# Side-chain replacements in a nanobody against a CopG domain protein

The starting design was a 122-residue nanobody modelled against a largely helical surface of a ribbon-helix-helix CopG domain-containing protein from the TACK group.

Target sequence: MGSKAVAVRIPMDLFRRIQEISKLRKVDTSELVKRAFMLGLERLMLETAIELYYEGKLRQSEAARMANMTVRDFMAIARERRCC

Starting nanobody: QVQLQESGGGLVQAGGSLRLSCAVSGSIFSINGRGWYRQAPGKQREFVASIGQYGHEYYRDSVKGRFTISRDNAKNTVYLQMNSLKPEDTAVYYCNALVTTRSNPDVRSDYWGQGTQVTVSS

In silico complex, binder last:
Amino acid sequence: MGSKAVAVRIPMDLFRRIQEISKLRKVDTSELVKRAFMLGLERLMLETAIELYYEGKLRQSEAARMANMTVRDFMAIARERRCC
Amino acid sequence: QVQLQESGGGLVQAGGSLRLSCAVSGSIFSINGRGWYRQAPGKQREFVASIGQYGHEYYRDSVKGRFTISRDNAKNTVYLQMNSLKPEDTAVYYCNALVTTRSNPDVRSDYWGQGTQVTVSS
């Protein structure tokens, strides 16, 4: 499996907060940033999948795959978060 | 072979707490997601909570604020902390996992535990 480096700028106050957590948990700052990114992306992919599903652009199976979950889990969550 | 084993069920009074555990064992490449379902007598099995591969938590509305899903990836174990229990939470609770095995790393397969009884008395 491959990987790709991505660079972004973040506010200094957020970076200092990450450094504080790094000291408390004894985990590298880069590892904490990676964890936060992966968690945030997981949420974003689910939100996107729900939106596209209700817009009729994705079928249930396609949306569940985008959200990295079973169709069963996806539909249970999507029903409670139906928009409009 | 992948196997899921639930524990931690029992009898508790309304307002009480229980902590369920589910250990996943076998030749595991990754666990893509884990969750809890429940089934009361005469009802369909229903979603309770799940936690994604990277830790995002999802909850049925009726348990939000009362139940907390968590995991210990080093032990391949998922937990359900159930607080402020109500009689309507009485059910058999099933652990579920979406798993990629070492023998089939391109395939994600769905596995279920045998269930653990939770009974909440008034």

Numbering runs sequentially along each chain and follows no antibody scheme. All structures and binding changes here were computed, not measured.

The nanobody's CDR2 backbone, from Gln53 to His56, hydrogen-bonded to target Glu42, while its Tyr58 lay against target Leu46, Met69 and Ile77. Framework residues Tyr37, Phe47 and Trp112 covered the target helix bearing Arg72, Asp73, Ala76 and Ile77. CDR3 reached the neighbouring loop, and its Asp110 formed a salt bridge with target Arg72.

## Leucine in place of Tyr54

The calculation for leucine in place of Tyr54 gave much weaker binding than the starting design, which remained the incumbent. The tyrosine had rested against target Met38 and Glu42, and without it no reliable pose emerged. Hydrophobicity alone was apparently not enough here.

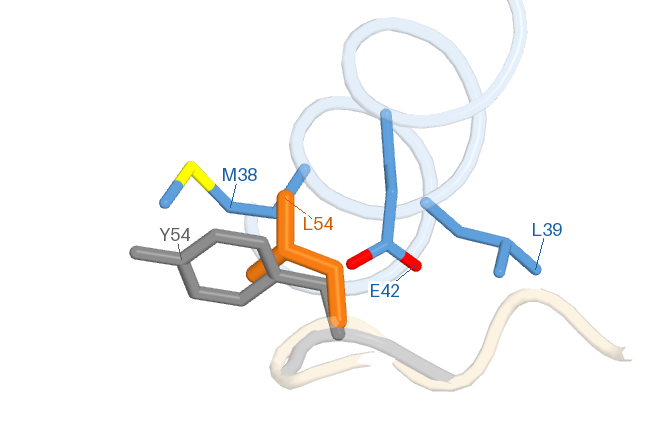
Leucine in place of Tyr54, overlaid on the earlier pose, with the old side chain gray, the new one orange and target Met38, Leu39 and Glu42 blue. The close-ups each come from a single predicted structure, whose polar contacts are dashed; the text goes by what most predictions agree on, which may be fewer bonds.

## Serine in place of Asn96

Carrying serine in place of Asn96, the binder improved in predicted binding and became the incumbent. This CDR3 position lost its hydrogen bond to target Arg72 and kept no steady contact, while binder Asp110 gained packing against target Thr70. Those contacts do not clearly explain the gain.

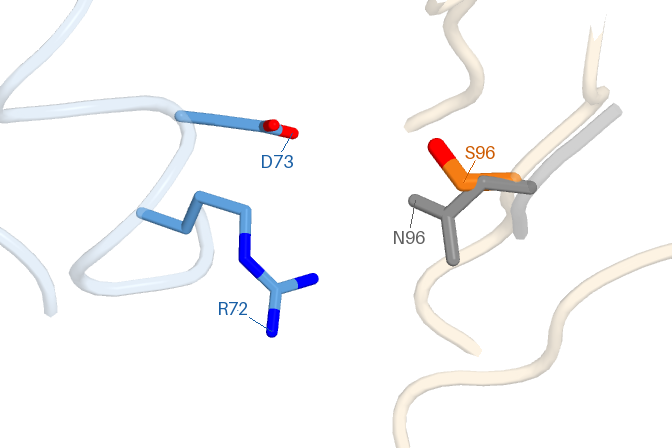
Serine in place of Asn96, beside target Arg72 and Asp73.

## Threonine in place of Tyr54

With threonine in place of Tyr54, the binder was predicted to hold the target far less tightly than the incumbent. It could not be placed with confidence. A short, branched side chain probably cannot cover target Met38 and Glu42 as the ring did, even with a hydroxyl of its own.

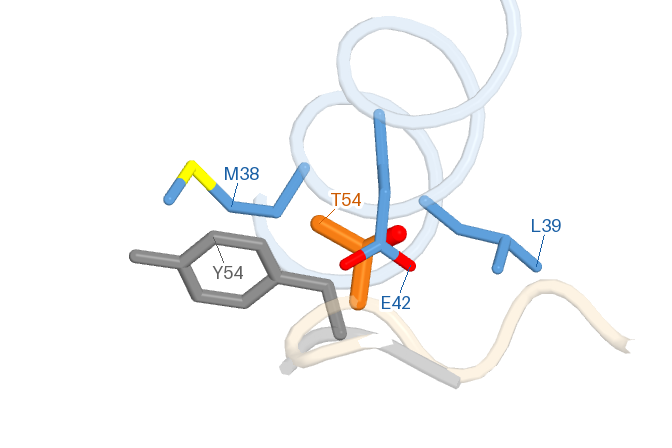
Threonine in place of Tyr54, overlaid on the earlier pose near target Met38, Leu39 and Glu42.

## Leucine in place of Arg108

Once leucine stood in place of Arg108, the modelled interaction was severely undermined. This CDR3 arginine had hydrogen-bonded to target Asn68 while sitting near the positive target Arg65. The design had no dependable pose, suggesting that the polar contact was worth more than any relief from repulsion.

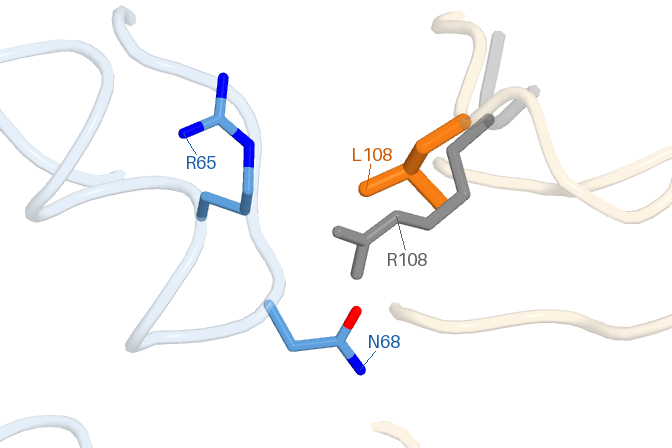
Leucine in place of Arg108, overlaid on the earlier pose near target Arg65 and Asn68.

## Alanine in place of Tyr54

The next design had alanine in place of Tyr54, and predicted binding was greatly diminished. No convincing pose was found. Alanine could in principle keep the backbone hydrogen bond to target Glu42, so the loss points to the missing ring's packing.

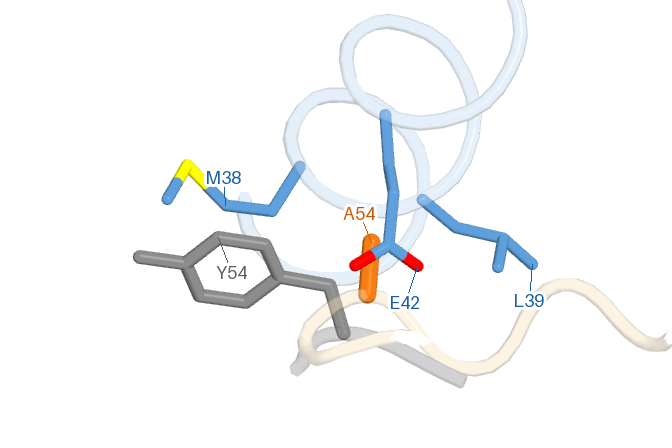
Alanine in place of Tyr54, overlaid on the earlier pose near target Met38, Leu39 and Glu42.

## Arginine in place of His56

Arginine in place of His56 was unfavorable for computed binding. The CDR2 histidine had lain against target Glu42 and Arg43, and the replacement left the pose uncertain. Any attraction to the glutamate may have been offset by the positive charge next door.

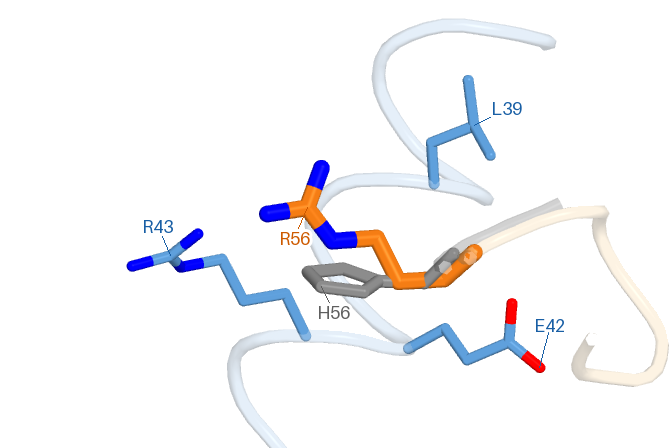
Arginine in place of His56, with target Leu39, Glu42 and Arg43.

## Lysine, arginine and valine in place of Gly55, Tyr58 and Leu98

For lysine in place of Gly55, arginine in place of Tyr58 and valine in place of Leu98 together, computed binding was far weaker. In the incumbent, the glycine backbone bonded to target Glu42, the tyrosine covered target Leu46 and Ile77, and the leucine met target Met69 and Thr70. No trustworthy pose remained. Charge on a hydrophobic patch is a plausible cause, but this design cannot separate the three replacements.

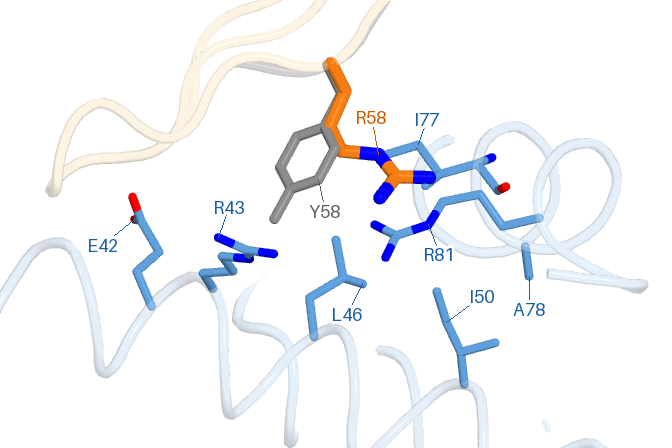
Arginine in place of Tyr58, overlaid on the earlier pose among target residues including Leu46, Ile50, Ile77 and Arg81.

## Serine in place of Gly55

Carrying serine in place of Gly55, the binder was impaired in predicted binding. The backbone hydrogen bond to target Glu42 survived, so the contacts offer no explanation. Glycine may allow a loop shape that other residues adopt less easily.

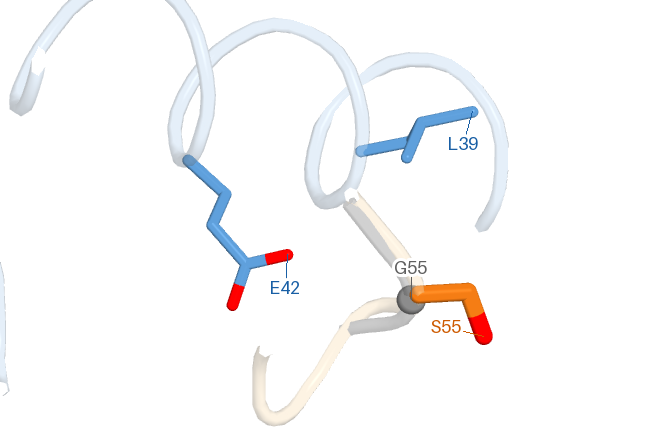
Serine in place of Gly55, beside target Leu39 and Glu42.

## Asparagine in place of Tyr58

With asparagine in place of Tyr58, the binder was expected to bind far less tightly. Its position on the target became unclear. A small polar amide is probably a poor substitute for an aromatic ring against target Leu46 and Ile77.

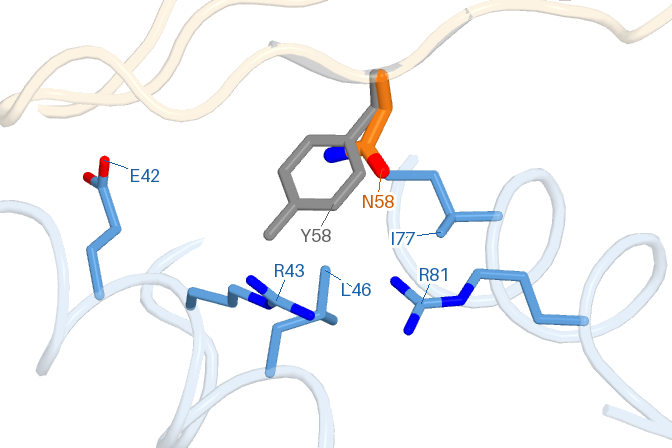
Asparagine in place of Tyr58, overlaid on the earlier pose near target Leu46, Ile77 and Arg81.

## Aspartate in place of His56

Putting aspartate in place of His56 badly undermined the predicted interaction. No reliable pose formed, perhaps because target Glu42 repelled the new carboxylate. Both positive and negative side chains had now fared worse than histidine here.

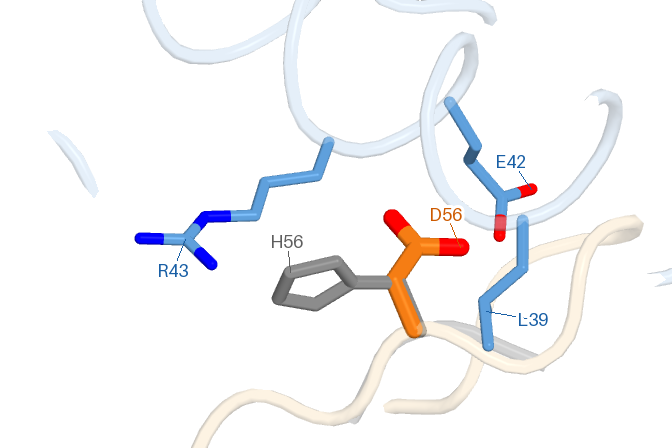
Aspartate in place of His56, overlaid on the earlier pose near target Leu39, Glu42 and Arg43.

## Glycine in place of Tyr58

This design had glycine in place of Tyr58, which sharply diminished modelled binding. The side chain that had covered target Leu46 and Ile77 was gone, and the pose was doubtful. As with asparagine, lost hydrophobic packing is the likely reason.

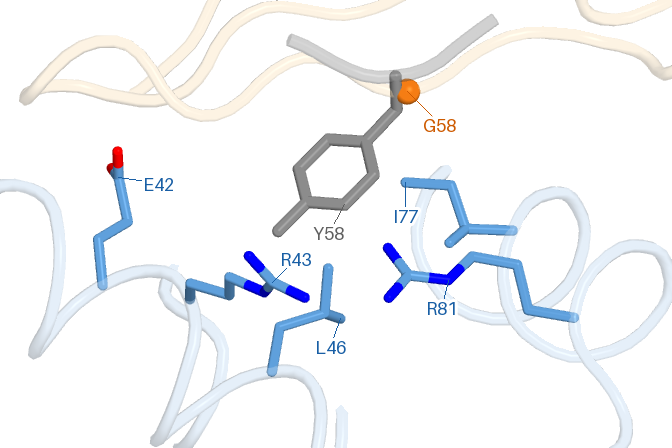
Glycine in place of Tyr58, with target residues including Leu46, Ile77 and Arg81.

## Serine in place of Gly33

Serine in place of Gly33 was favorable for predicted binding and joined Ser96 in the incumbent. The CDR1 glycine had made no steady contact, whereas serine grazed target Asn68, Met69 and Asp73. Binder Ser96 also gained a hydrogen bond to target Arg72, so the benefit may have been partly indirect.

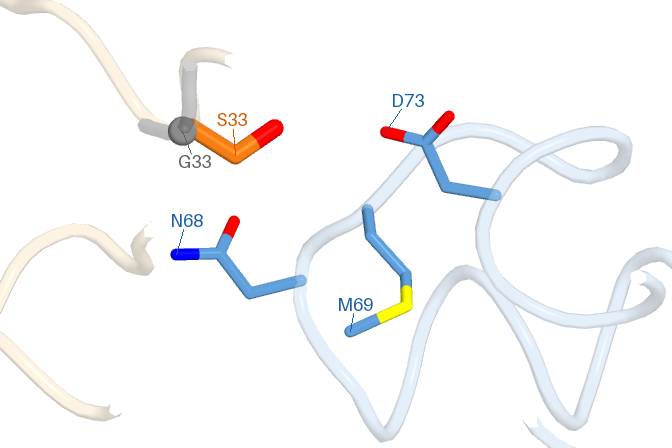
Serine in place of Gly33, beside target Asn68, Met69 and Asp73.

## Leucine in place of His56

The calculation for leucine in place of His56 gave tighter binding, and the replacement was carried forward. Leucine kept the histidine's backbone bond to target Glu42 and its packing against Glu42 and Arg43, and also reached target Leu39 and Leu46. This nonpolar contact apparently outweighed three losses: binder Phe47 with target Ile77, binder Tyr58 with target Met69, and binder Ser96 with target Arg72.

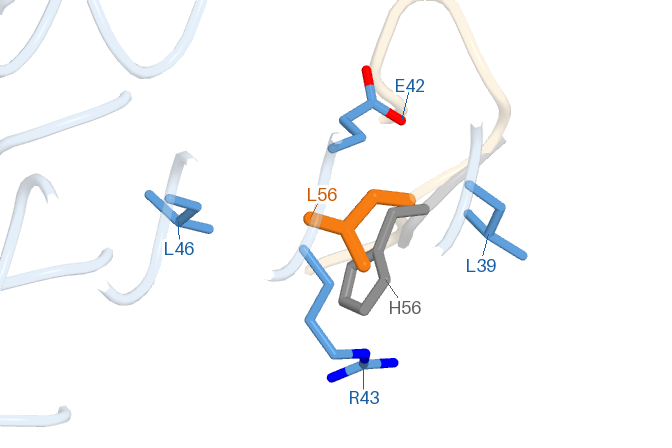
Leucine in place of His56, among target Leu39, Glu42, Arg43 and Leu46.

## Leucine, tyrosine and serine in place of Tyr59, Ser96 and Arg102

Carrying leucine in place of Tyr59, tyrosine in place of Ser96 and serine in place of Arg102, the binder improved in predicted binding and became the incumbent. Ser96 had only brushed target Arg72, but Tyr96 pressed against target Asp73 and hydrogen-bonded to it. Position 59 still just skimmed target Glu80, and position 102 had no steady contact either way.

Binder Tyr37 traded its hydrogen bond to target Arg72 for one to the Asp73 backbone. Binder Phe47 gained packing against target Asp73 and Ile77, while binder Asp110 lost its contact with target Thr70. The contacts suggest a better fit around Asp73, but no single replacement can take the credit.

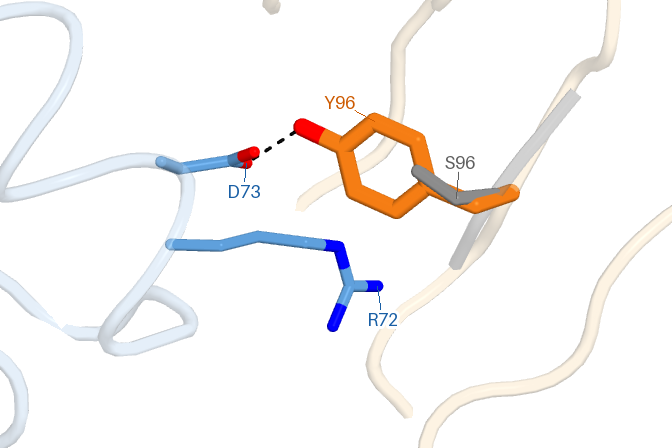
Tyrosine in place of Ser96, beside target Arg72 and Asp73.

## Glutamate in place of Gln53

Once glutamate stood in place of Gln53, the predicted interaction was roughly preserved, and the incumbent kept its glutamine. Both residues made a backbone hydrogen bond to target Glu42 and a hydrogen bond to target Asn68, so the added charge seemed to matter little.

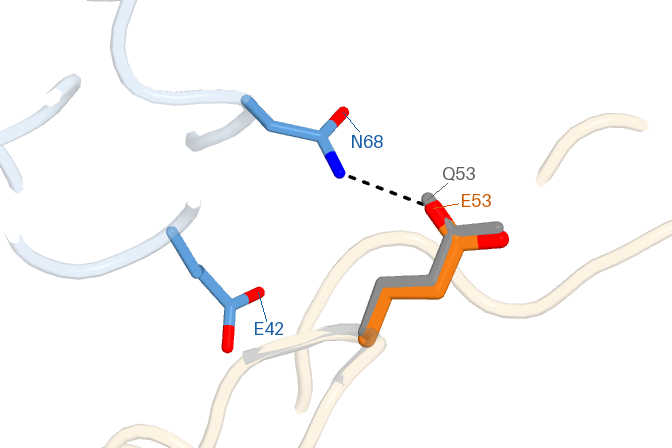
Glutamate in place of Gln53, with target Glu42 and Asn68.

## Histidine in place of Gly52

Histidine in place of Gly52 diminished computed binding and was not kept. The CDR2 glycine had scarcely reached target Glu42, whereas histidine packed against Glu42 and Met69. More contact did not help, possibly because the ring crowded the loop.

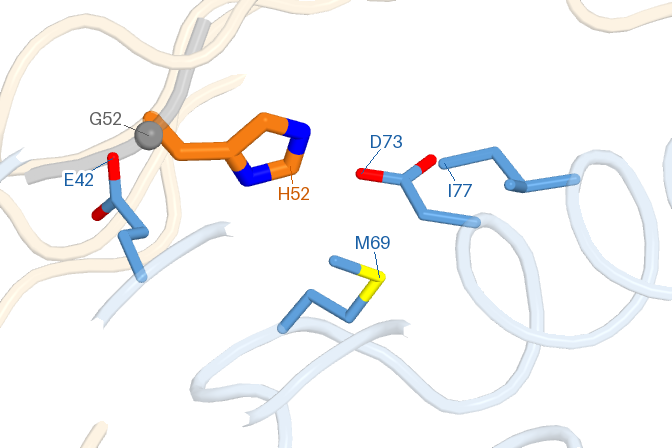
Histidine in place of Gly52, among target Glu42, Met69, Asp73 and Ile77.

## The resulting design

The best design carried Ser33, Leu56, Leu59, Tyr96 and Ser102. It had a confidently modelled interface and was predicted to bind far better than the start.

Final sequence: QVQLQESGGGLVQAGGSLRLSCAVSGSIFSINSRGWYRQAPGKQREFVASIGQYGLEYLRDSVKGRFTISRDNAKNTVYLQMNSLKPEDTAVYYCYALVTTSSNPDVRSDYWGQGTQVTVSS

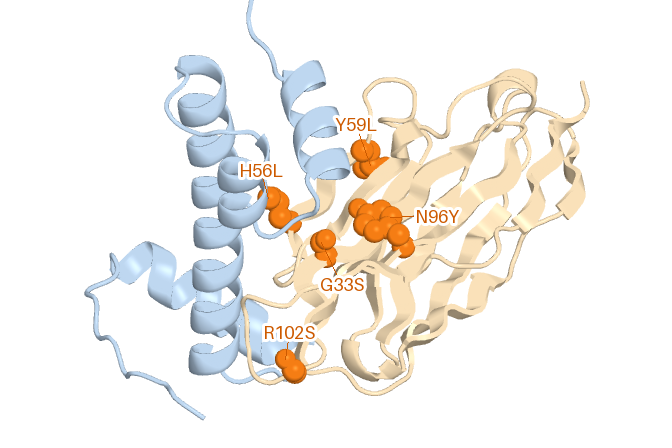
The whole final complex, with the target pale blue, the binder pale orange and the side chains that differ from the start as orange spheres.

## What this target wants from a binder

The predictions favor a CDR2 whose backbone hydrogen-bonds to target Glu42, with glycines at binder positions 52 and 55, tyrosines at 54 and 58, and a nonpolar leucine at 56 reaching target Leu39 and Leu46. Binder position 53 accepts glutamine or glutamate.

They also favor a small polar serine at binder position 33 and Arg108 bonded to target Asn68. In the best model, binder Tyr37, Phe47 and Tyr96 surrounded target Asp73, binder Asp110 and Trp112 held target Arg72, and binder Leu98 covered target Met69 and Thr70.

On the binder, the predictions argue against smaller nonaromatic residues at 54 or 58, either charge at 56, added bulk at 52 or 55, and trading Arg108 for leucine merely because a like charge sits nearby.